# Mutating a nanobody against a Planctomycetota ATPase domain

The target is a histidine kinase/HSP90-like ATPase domain-containing protein from Planctomycetota.

Target sequence: MSHHWIDPKACQSLAILVETVSCALLTQHSSPICVEVDVEPELPVPGDGEKIADLVRNMVGQAIEHMGSKGGELMITAVDSATGVELEIADSGPALEERHTTIPFAAAALGAKVRWQNCPQGGVAATVAFRPQAGASRMAA

Starting nanobody, numbered sequentially along the chain: DVQLQASGGGSVQAGGSLRLSCVASQNSRLFPVVGWYRQVPGSQRERVALILIRVAEYAGSVEGRFTISRDNAKNSIYLQMNNLKPEDSAVYYCRAEWGREYWGQGTQVTVSS

Folding the sequences together gives this model.
């Protein structure tokens, strides 16, 4: 199917994990989606890599599904704050009132909180707030 | 359908530089994964460089010497090759994947000692 590029479960970088998982989904679909990722390369994966890869796969998959065959725009961003890492996945699909969203099992397993909001310019943003990491995954600096 | 046109190959002496270009016939923002591969006669194509949205990966033998980039405004994918070695001699192919894989026709790079 797709070529073996980078193992997302082994990634230390959230940027690499997000891009690898998202691109794997995007190559399997013919929907015309323009994607942009703004995640700092040094931002660590905020927890178990396998669960985070599953979560990202599900969330991006939902965004792709809601955009349908018309495609659209997909924007993925992340920030590291005092309360933990927040990952945002925004798509240009229908308003939240016209879609059916599902919280992935991996979110509960990670203790992560998921919410959706309509974007002012149209489309929907999904935000995943991860728990602060207790020293194991954090960078020394 | 999608067509990829590779160019920029040629002959250089060891230590020299070349820049390969690959122009897509369609909006390159639609290709989640693009890359460069190379092949010498009698061998399989090997991946040289891959770029996703912003993340690039390189074969160990070229890391630090080659840089892959994309310019979506020009529907183009580039490979900057610096400090070229004779073992870099090959036909270089660009590749894009969206639904299926698409290949350029190849461009010859020859590095002499």
């Amino acid at each position: 199917m797709s070529h073996h590029w980078i193992d997302p479960k082994a990634c230390q970088s959230l940027a690499i994990l997000v891009e690898t998982v998202s691109c794997a989904l995007l190559t399997q679909h013919s929907s015309p989606i323009c994607v942009e990722v703004d995640v700092e390369p040094e931002l660590p994966v905020p927890g178990d890599g396998e669960k985070i890869a599953d979560l990202v796969r599900n969330m991006v998959g939902q965004a792709i599904e809601h955009m349908g065959s018309k495609g659209g725009e997909l924007m993925i961003t992340a920030v590291d704050s005092a309360t933990g890492v927040e990952l945002e996945i925004a798509d240009s699909g229908p308003a939240l009132e016209e879609r059916h969203t599902t919280i992935p099992f991996a979110a509960a397993a990670l203790g992560a909180k998921v919410r959706w909001q309509n974007c002012p310019q149209g489309g929907v943003a999904a935000t995943v707030a991860f728990r602060p990491q207790a020293g194991a995954s954090r960078m020394a600096a | 359908d999608v067509q990829l046109q590779a160019s920029g190959g040629g002959s250089v002496q060891a230590g020299g530089s070349l820049r390969l270009s690959c122009v897509a016939s369609q909006n390159s923002r639609l290709f989640p994964v693009v890359g460069w591969y190379r092949q010498v006669p009698g061998s399989q194509r090997e991946r040289v460089a891959l770029i996703l949205i912003r993340v690039a990966e390189y074969a160990g033998s070229v890391e630090g010497r080659f840089t892959i980039s994309r310019d979506n405004a020009k529907n183009s994918i580039y490979l900057q090759m610096n400090n070229l070695k004779p073992e870099d001699s090959a036909v270089y192919y660009c590749r894009a994947e969206w639904g299926r894989e698409y290949w350029g026709q190849g461009t010859q790079v020859t590095v002499s000692s």

All structures and binding changes here are computed, and none is confirmed by measurement.

## Step 1: P32S + I53V

Is the P32S + I53V variant predicted to bind worse than the starting design?

Result: Yes, far worse.

The binder's P32, in CDR1, rests against target helix residues C23, L26 and T27. Its I53, in CDR2, touches target E19, C23, V35 and V37 and hydrogen-bonds to E19 through its backbone. The variant cannot be placed reliably on the target. Both mutations remove nonpolar surface, so either could be responsible.

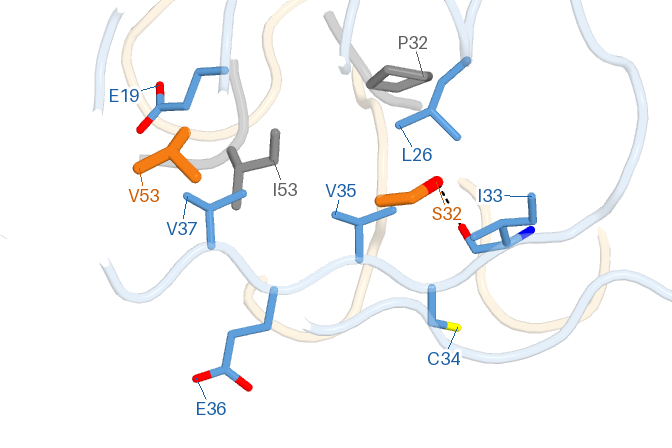
P32S and I53V near target E19, L26, V35 and V37, with old side chains gray, new ones orange and target residues blue. Only one of the repeated predictions is pictured each time, with dashes for its possible hydrogen bonds; the description keeps to bonds found in a majority of the models.

## Step 2: S28N + R100Q

Is there any predicted binding penalty from S28N + R100Q?

Result: None, and no real bonus either.

Neither binder position, 28 in CDR1 or 100 in CDR3, touches the target consistently before or after. Elsewhere, binder L30 leaves target P32, and binder W98 loses its hydrogen bond to the target's S31 backbone. The starting design stays.

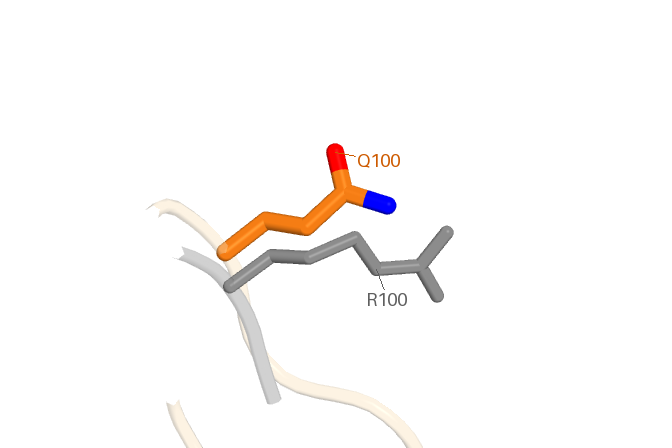
R100Q, with no target residue close enough to draw.

## Step 3: E57D + E97R

Suppose we swap in E57D + E97R. Would that be a predicted upgrade?

Result: No, a large downgrade.

Binder E57 (CDR2) lies against target I6, and binder E97 (CDR3) against target T27. One mutation shortens a side chain and the other reverses a charge. No dependable binding arrangement emerges, and their effects cannot be separated.

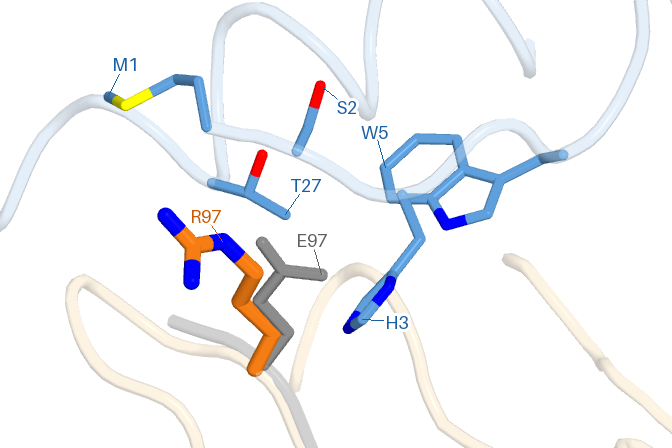
E97R near target W5 and T27, with the variant laid onto the earlier design's pose.

## Step 4: R100Q

Is R100Q alone a predicted gain or loss for binding?

Result: Seemingly a gain.

Binder position 100 stays out of contact as it loses its positive charge, while binder R54 gains a salt bridge to target E19. Any benefit is probably indirect, and the comparison with step 2 suggests that S28N canceled it there. R100Q is carried forward.

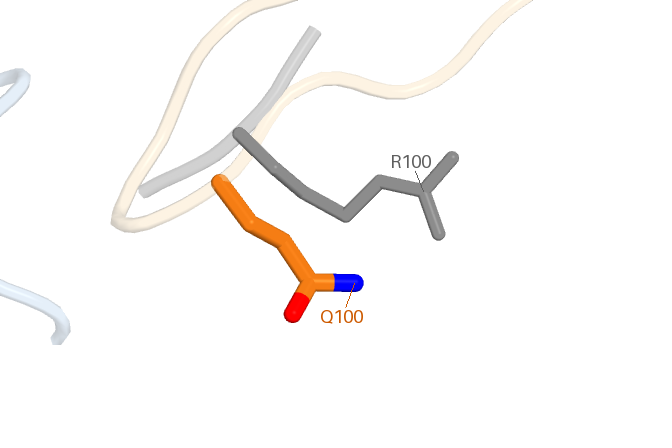
R100Q, with no target residue within drawing range.

## Step 5: S28L + W98R

Is S28L + W98R expected to bind worse than the best design so far?

Result: No, it is predicted to bind better.

Binder residue 28 remains off the interface. In CDR3, W98 lay along the target's S30, S31 and P32 loop, hydrogen-bonding to the S31 backbone. R98 touches target S30 and P32 and bonds to the S30 backbone instead. A flexible hydrogen-bond donor plausibly suits this loop, though neither mutation can take sole credit. Both are kept.

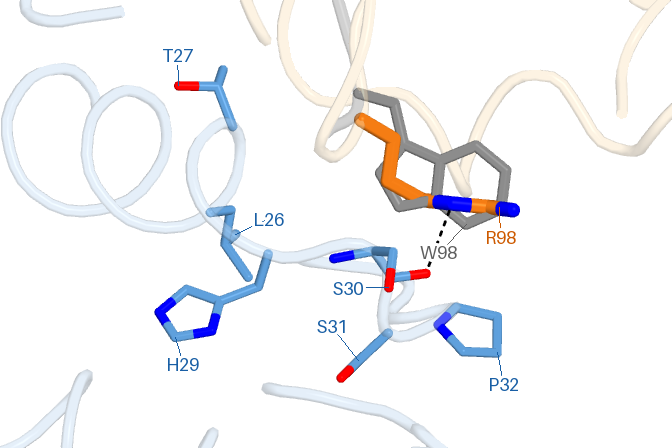
W98R beside target S30, S31 and P32.

## Step 6: A56P + R98W

Does A56P + R98W carry a predicted binding penalty?

Result: Yes, a large one.

Binder A56, in CDR2, only grazes target W5, and proline makes no lasting contact. The restored W98 hydrogen-bonds to the target's S30 and S31 backbone, but binder P32 loses target C23 and T27, and binder L52 loses target E19. Since earlier designs accommodated W98, proline's constraint on the CDR2 backbone is a suspect, although it is not tested alone.

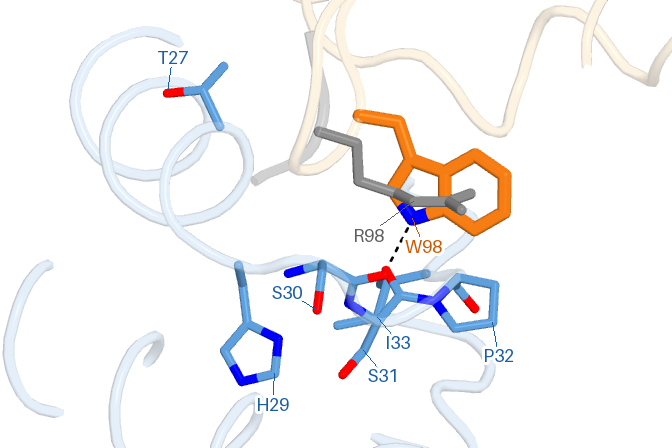
R98W beside the target's H29, S30, S31 and P32.

## Step 7: I53M + R54K

Would swapping in I53M + R54K be an upgrade in the predictions?

Result: No, a steep downgrade.

Binder I53 and R54 both hydrogen-bond to target E19 through their backbones, and R54 also bonds to the target's V37 backbone. The variant finds no convincing placement. Methionine keeps the nonpolar character and lysine keeps the charge, which suggests that shape or hydrogen-bond geometry matters in at least one of these CDR2 positions.

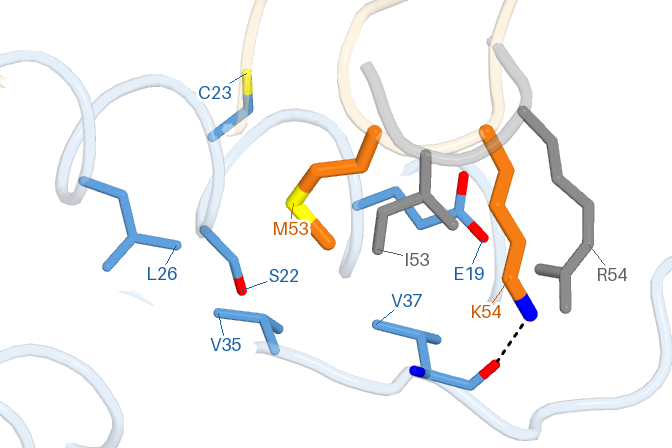
I53M and R54K near target E19, C23, V35 and V37.

## Step 8: R98F

Should we expect a gain or a loss in binding from R98F?

Result: A predicted loss.

Binder F98 covers target S30, S31 and P32, but its ring cannot replace arginine's hydrogen bond to the S30 backbone. Neighboring binder G99 also loses its backbone bonds to target T27 and H29. This loop seems to favor a side chain that can donate a hydrogen bond, as arginine and tryptophan both can.

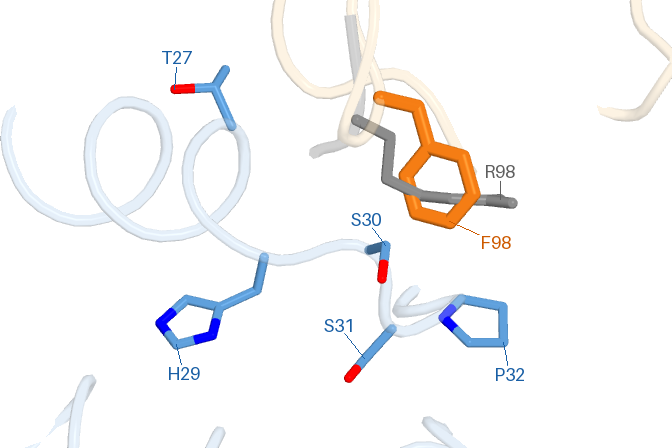
R98F near target T27, H29, S30, S31 and P32.

## Step 9: L52H + E97D

Is L52H + E97D modelled as a worse binder than the best design so far?

Result: Yes, much worse.

Binder L52, in CDR2, nestles among target W5, E19, T20 and C23, while binder E97 meets target T27. Neither replacement holds a contact, the nanobody shifts position, and binder I53 loses its backbone bond to target E19. A polar ring may fit poorly in leucine's place, or aspartate may be too short.

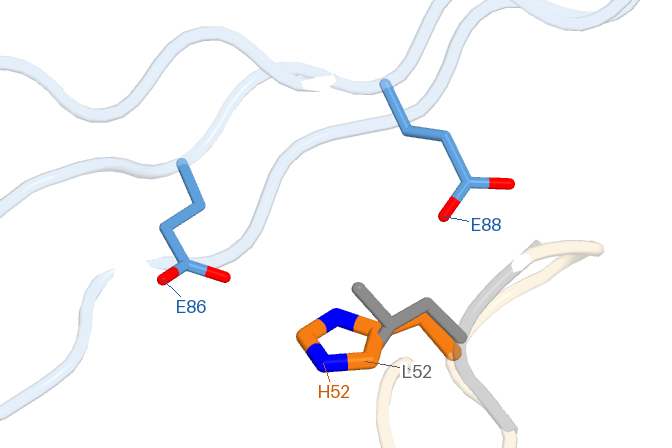
L52H near target E86 and E88, with the old binder laid onto the new pose.

## Step 10: L30Y + E57Q

Is any binding penalty predicted for L30Y + E57Q?

Result: None; the prediction is a bonus.

In CDR1, binder Y30 keeps leucine's contacts with target P32 and C34 and adds strand residue I33. Binder Q57 still touches target W5 and now hydrogen-bonds to the backbone of H4 and W5. The broad ring offers more surface, and the amide can donate hydrogen bonds that glutamate cannot. Either or both may help, and both are carried forward.

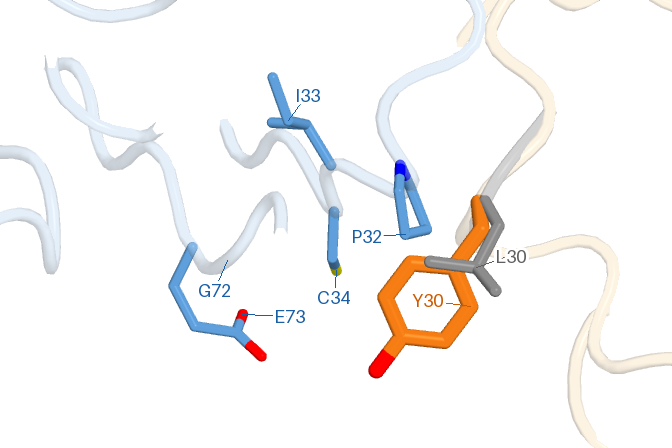
L30Y beside target P32, I33 and C34.

## Step 11: L52I + E97N

Suppose we try L52I + E97N. Is that an expected upgrade?

Result: No, a major predicted downgrade.

With no trustworthy placement, the contacts of binder L52 around target C23 and of binder E97 with target T27 cannot be followed. Isoleucine branches nearer the backbone than leucine, and asparagine is shorter than glutamate and uncharged. As in step 9, both positions change together, so the cause stays open.

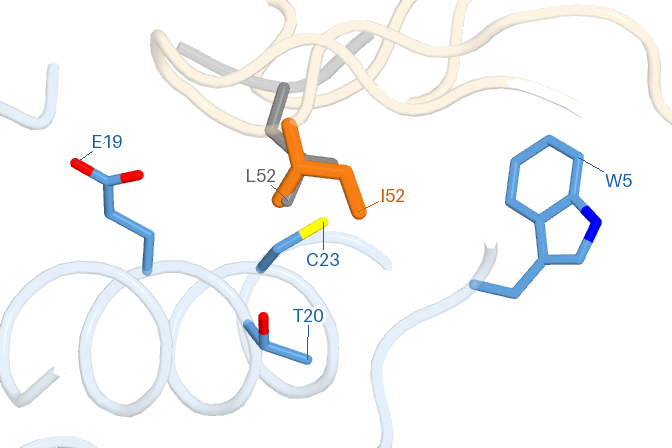
L52I among target W5, E19, T20 and C23.

## Step 12: V33I + R54S

Does V33I + R54S come out as a computed gain or loss?

Result: Seemingly a heavy loss.

In CDR1, binder I33 adds target H4 and C23 to valine's contact with T27. Binder S54 hydrogen-bonds to target E19 but lacks arginine's link to the V37 backbone. Meanwhile, binder P32 loses target C23 and T27, and binder L52 loses target W5. The new contacts may come at the expense of more useful ones.

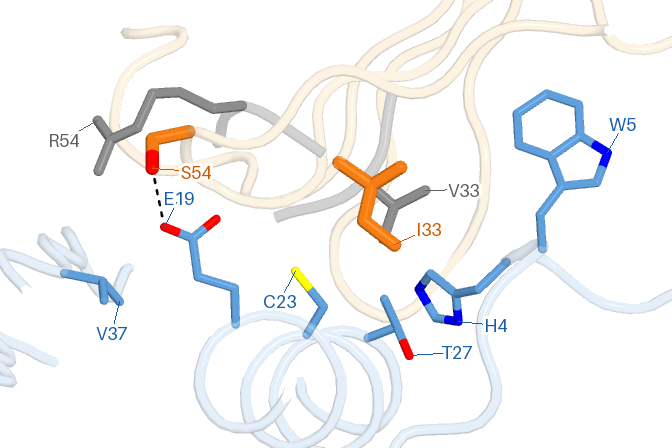
V33I and R54S near target H4, E19, C23, T27 and V37.

## Step 13: F31M

Is F31M predicted to bind worse than the best design so far?

Result: No, about the same.

Neither side chain at this CDR1 position of the binder stays in touch with the target. Binder R54 loses its bond to the target's V37 backbone at no evident cost, so that bond alone is unlikely to explain step 12. F31 stays.

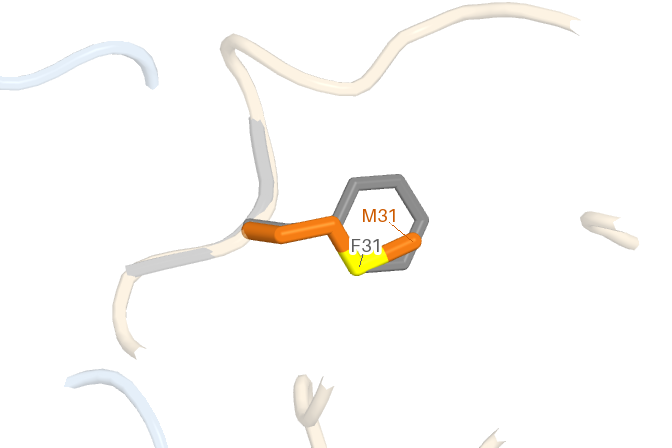
F31M, with no target residue near enough to show.

## Step 14: P32S + I51F

Do the predictions attach a penalty to P32S + I51F?

Result: Yes, a severe one.

Serine again replaces the binder proline that meets target C23, L26 and T27, and a bulky ring replaces binder I51, a CDR2 residue that only brushes target W5. The binding arrangement becomes uncertain. Sharing this outcome with step 1 casts suspicion on P32S without isolating it.

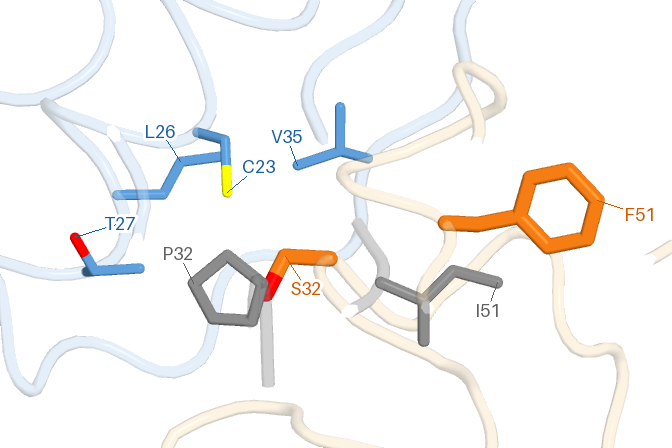
P32S and I51F near target C23, L26, T27 and V35.

## Step 15: L50K + G99A

Would L50K + G99A upgrade predicted binding?

Result: No, it would be a downgrade.

In CDR2, binder K50 touches target W5 as leucine did, but brings a charge. Binder A99 touches target S30 and gives up glycine's backbone bonds to T27 and H29. Glycine may allow a closer approach to the end of the target helix, though lysine could share the blame.

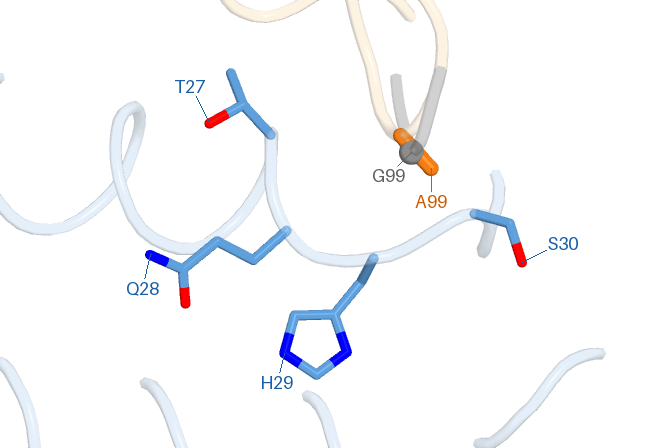
G99A near target T27, Q28, H29 and S30.

## Step 16: L52V + R54E

Is L52V + R54E a gain or a loss for modelled binding?

Result: Apparently a large loss.

The smaller binder V52 keeps only target C23, losing W5, E19 and T20. Binder E54 puts a negative charge near target E19, and the backbone bonds from binder positions 53 and 54 to E19 disappear. Poorer packing and charge repulsion could both contribute.

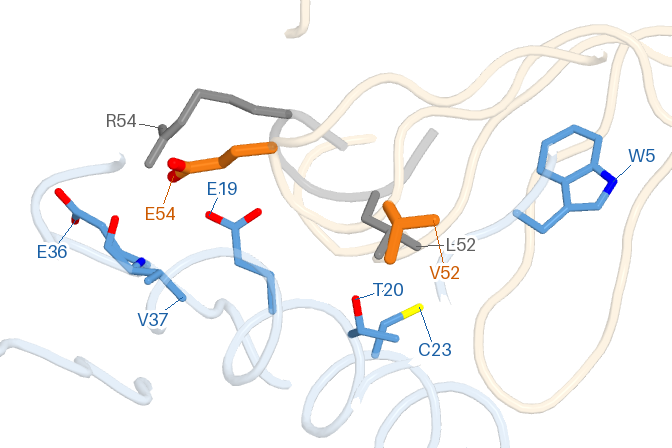
L52V and R54E near target W5, E19, T20, C23 and V37.

## Step 17: Y30Q + R98F

Is Y30Q + R98F expected to bind worse than the best design so far?

Result: Yes, far worse in the prediction.

Binder Q30 keeps target P32 but loses I33 and C34, and binder F98 again lacks the bond to the target's S30 backbone. R98F alone cost less in step 8, which hints that tyrosine matters, although the background design differs. Binder R54 gains a salt bridge to target E19, evidently not enough to compensate.

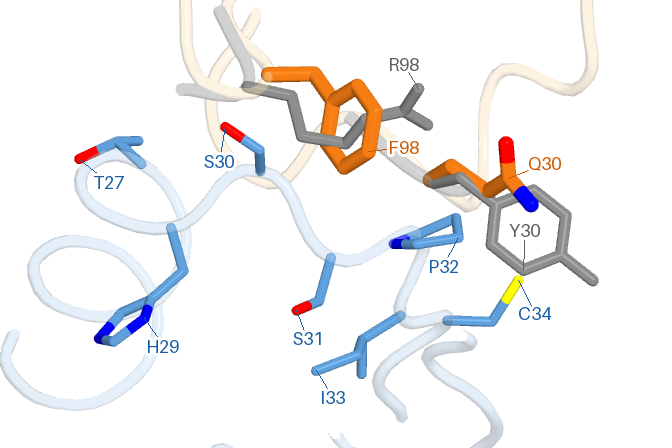
Y30Q and R98F along target S30, S31, P32, I33 and C34.

## The overall best design

The design from step 10 carries S28L + L30Y + E57Q + W98R + R100Q. It is predicted to bind far better than the start, with a confidently modelled interface.

Final sequence: DVQLQASGGGSVQAGGSLRLSCVASQNLRYFPVVGWYRQVPGSQRERVALILIRVAQYAGSVEGRFTISRDNAKNSIYLQMNNLKPEDSAVYYCRAERGQEYWGQGTQVTVSS

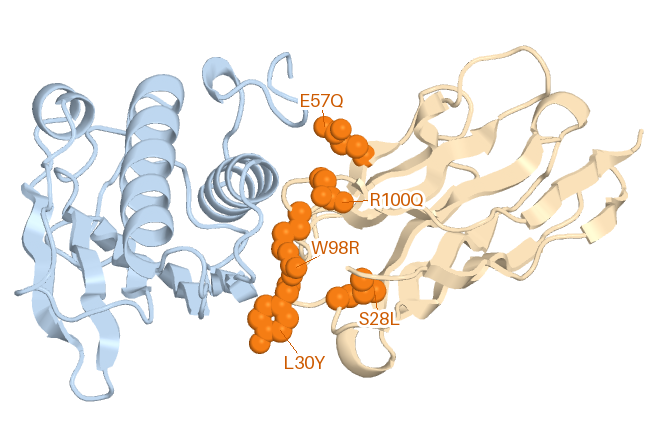
The final complex, with the target pale blue, the binder pale orange and side chains that differ from the start as orange spheres.

## What this target wants

The predictions favor keeping the binder's nonpolar P32, V33, L52, I53 and V55 against the target helix spanning I16 to T27, with backbone bonds from binder positions 53 to 55 to target E19. They also favor retaining binder R54 near E19 and E97 against T27.

Around that core, they favor a broad ring such as binder Y30 on the target's P32 to C34 stretch, and binder L50 and the amide of Q57 by target W5. At the target loop around S30, the preferred binder residues are a hydrogen-bond donor such as R98 and a glycine at 99. Away from the interface, glutamine beats arginine at binder position 100.

The predictions argue against phenylalanine at binder position 98, an acid facing target E19, proline at binder position 56, and even conservative swaps in the core. Most of this evidence comes from paired mutations, so it supports the combination more firmly than any single residue.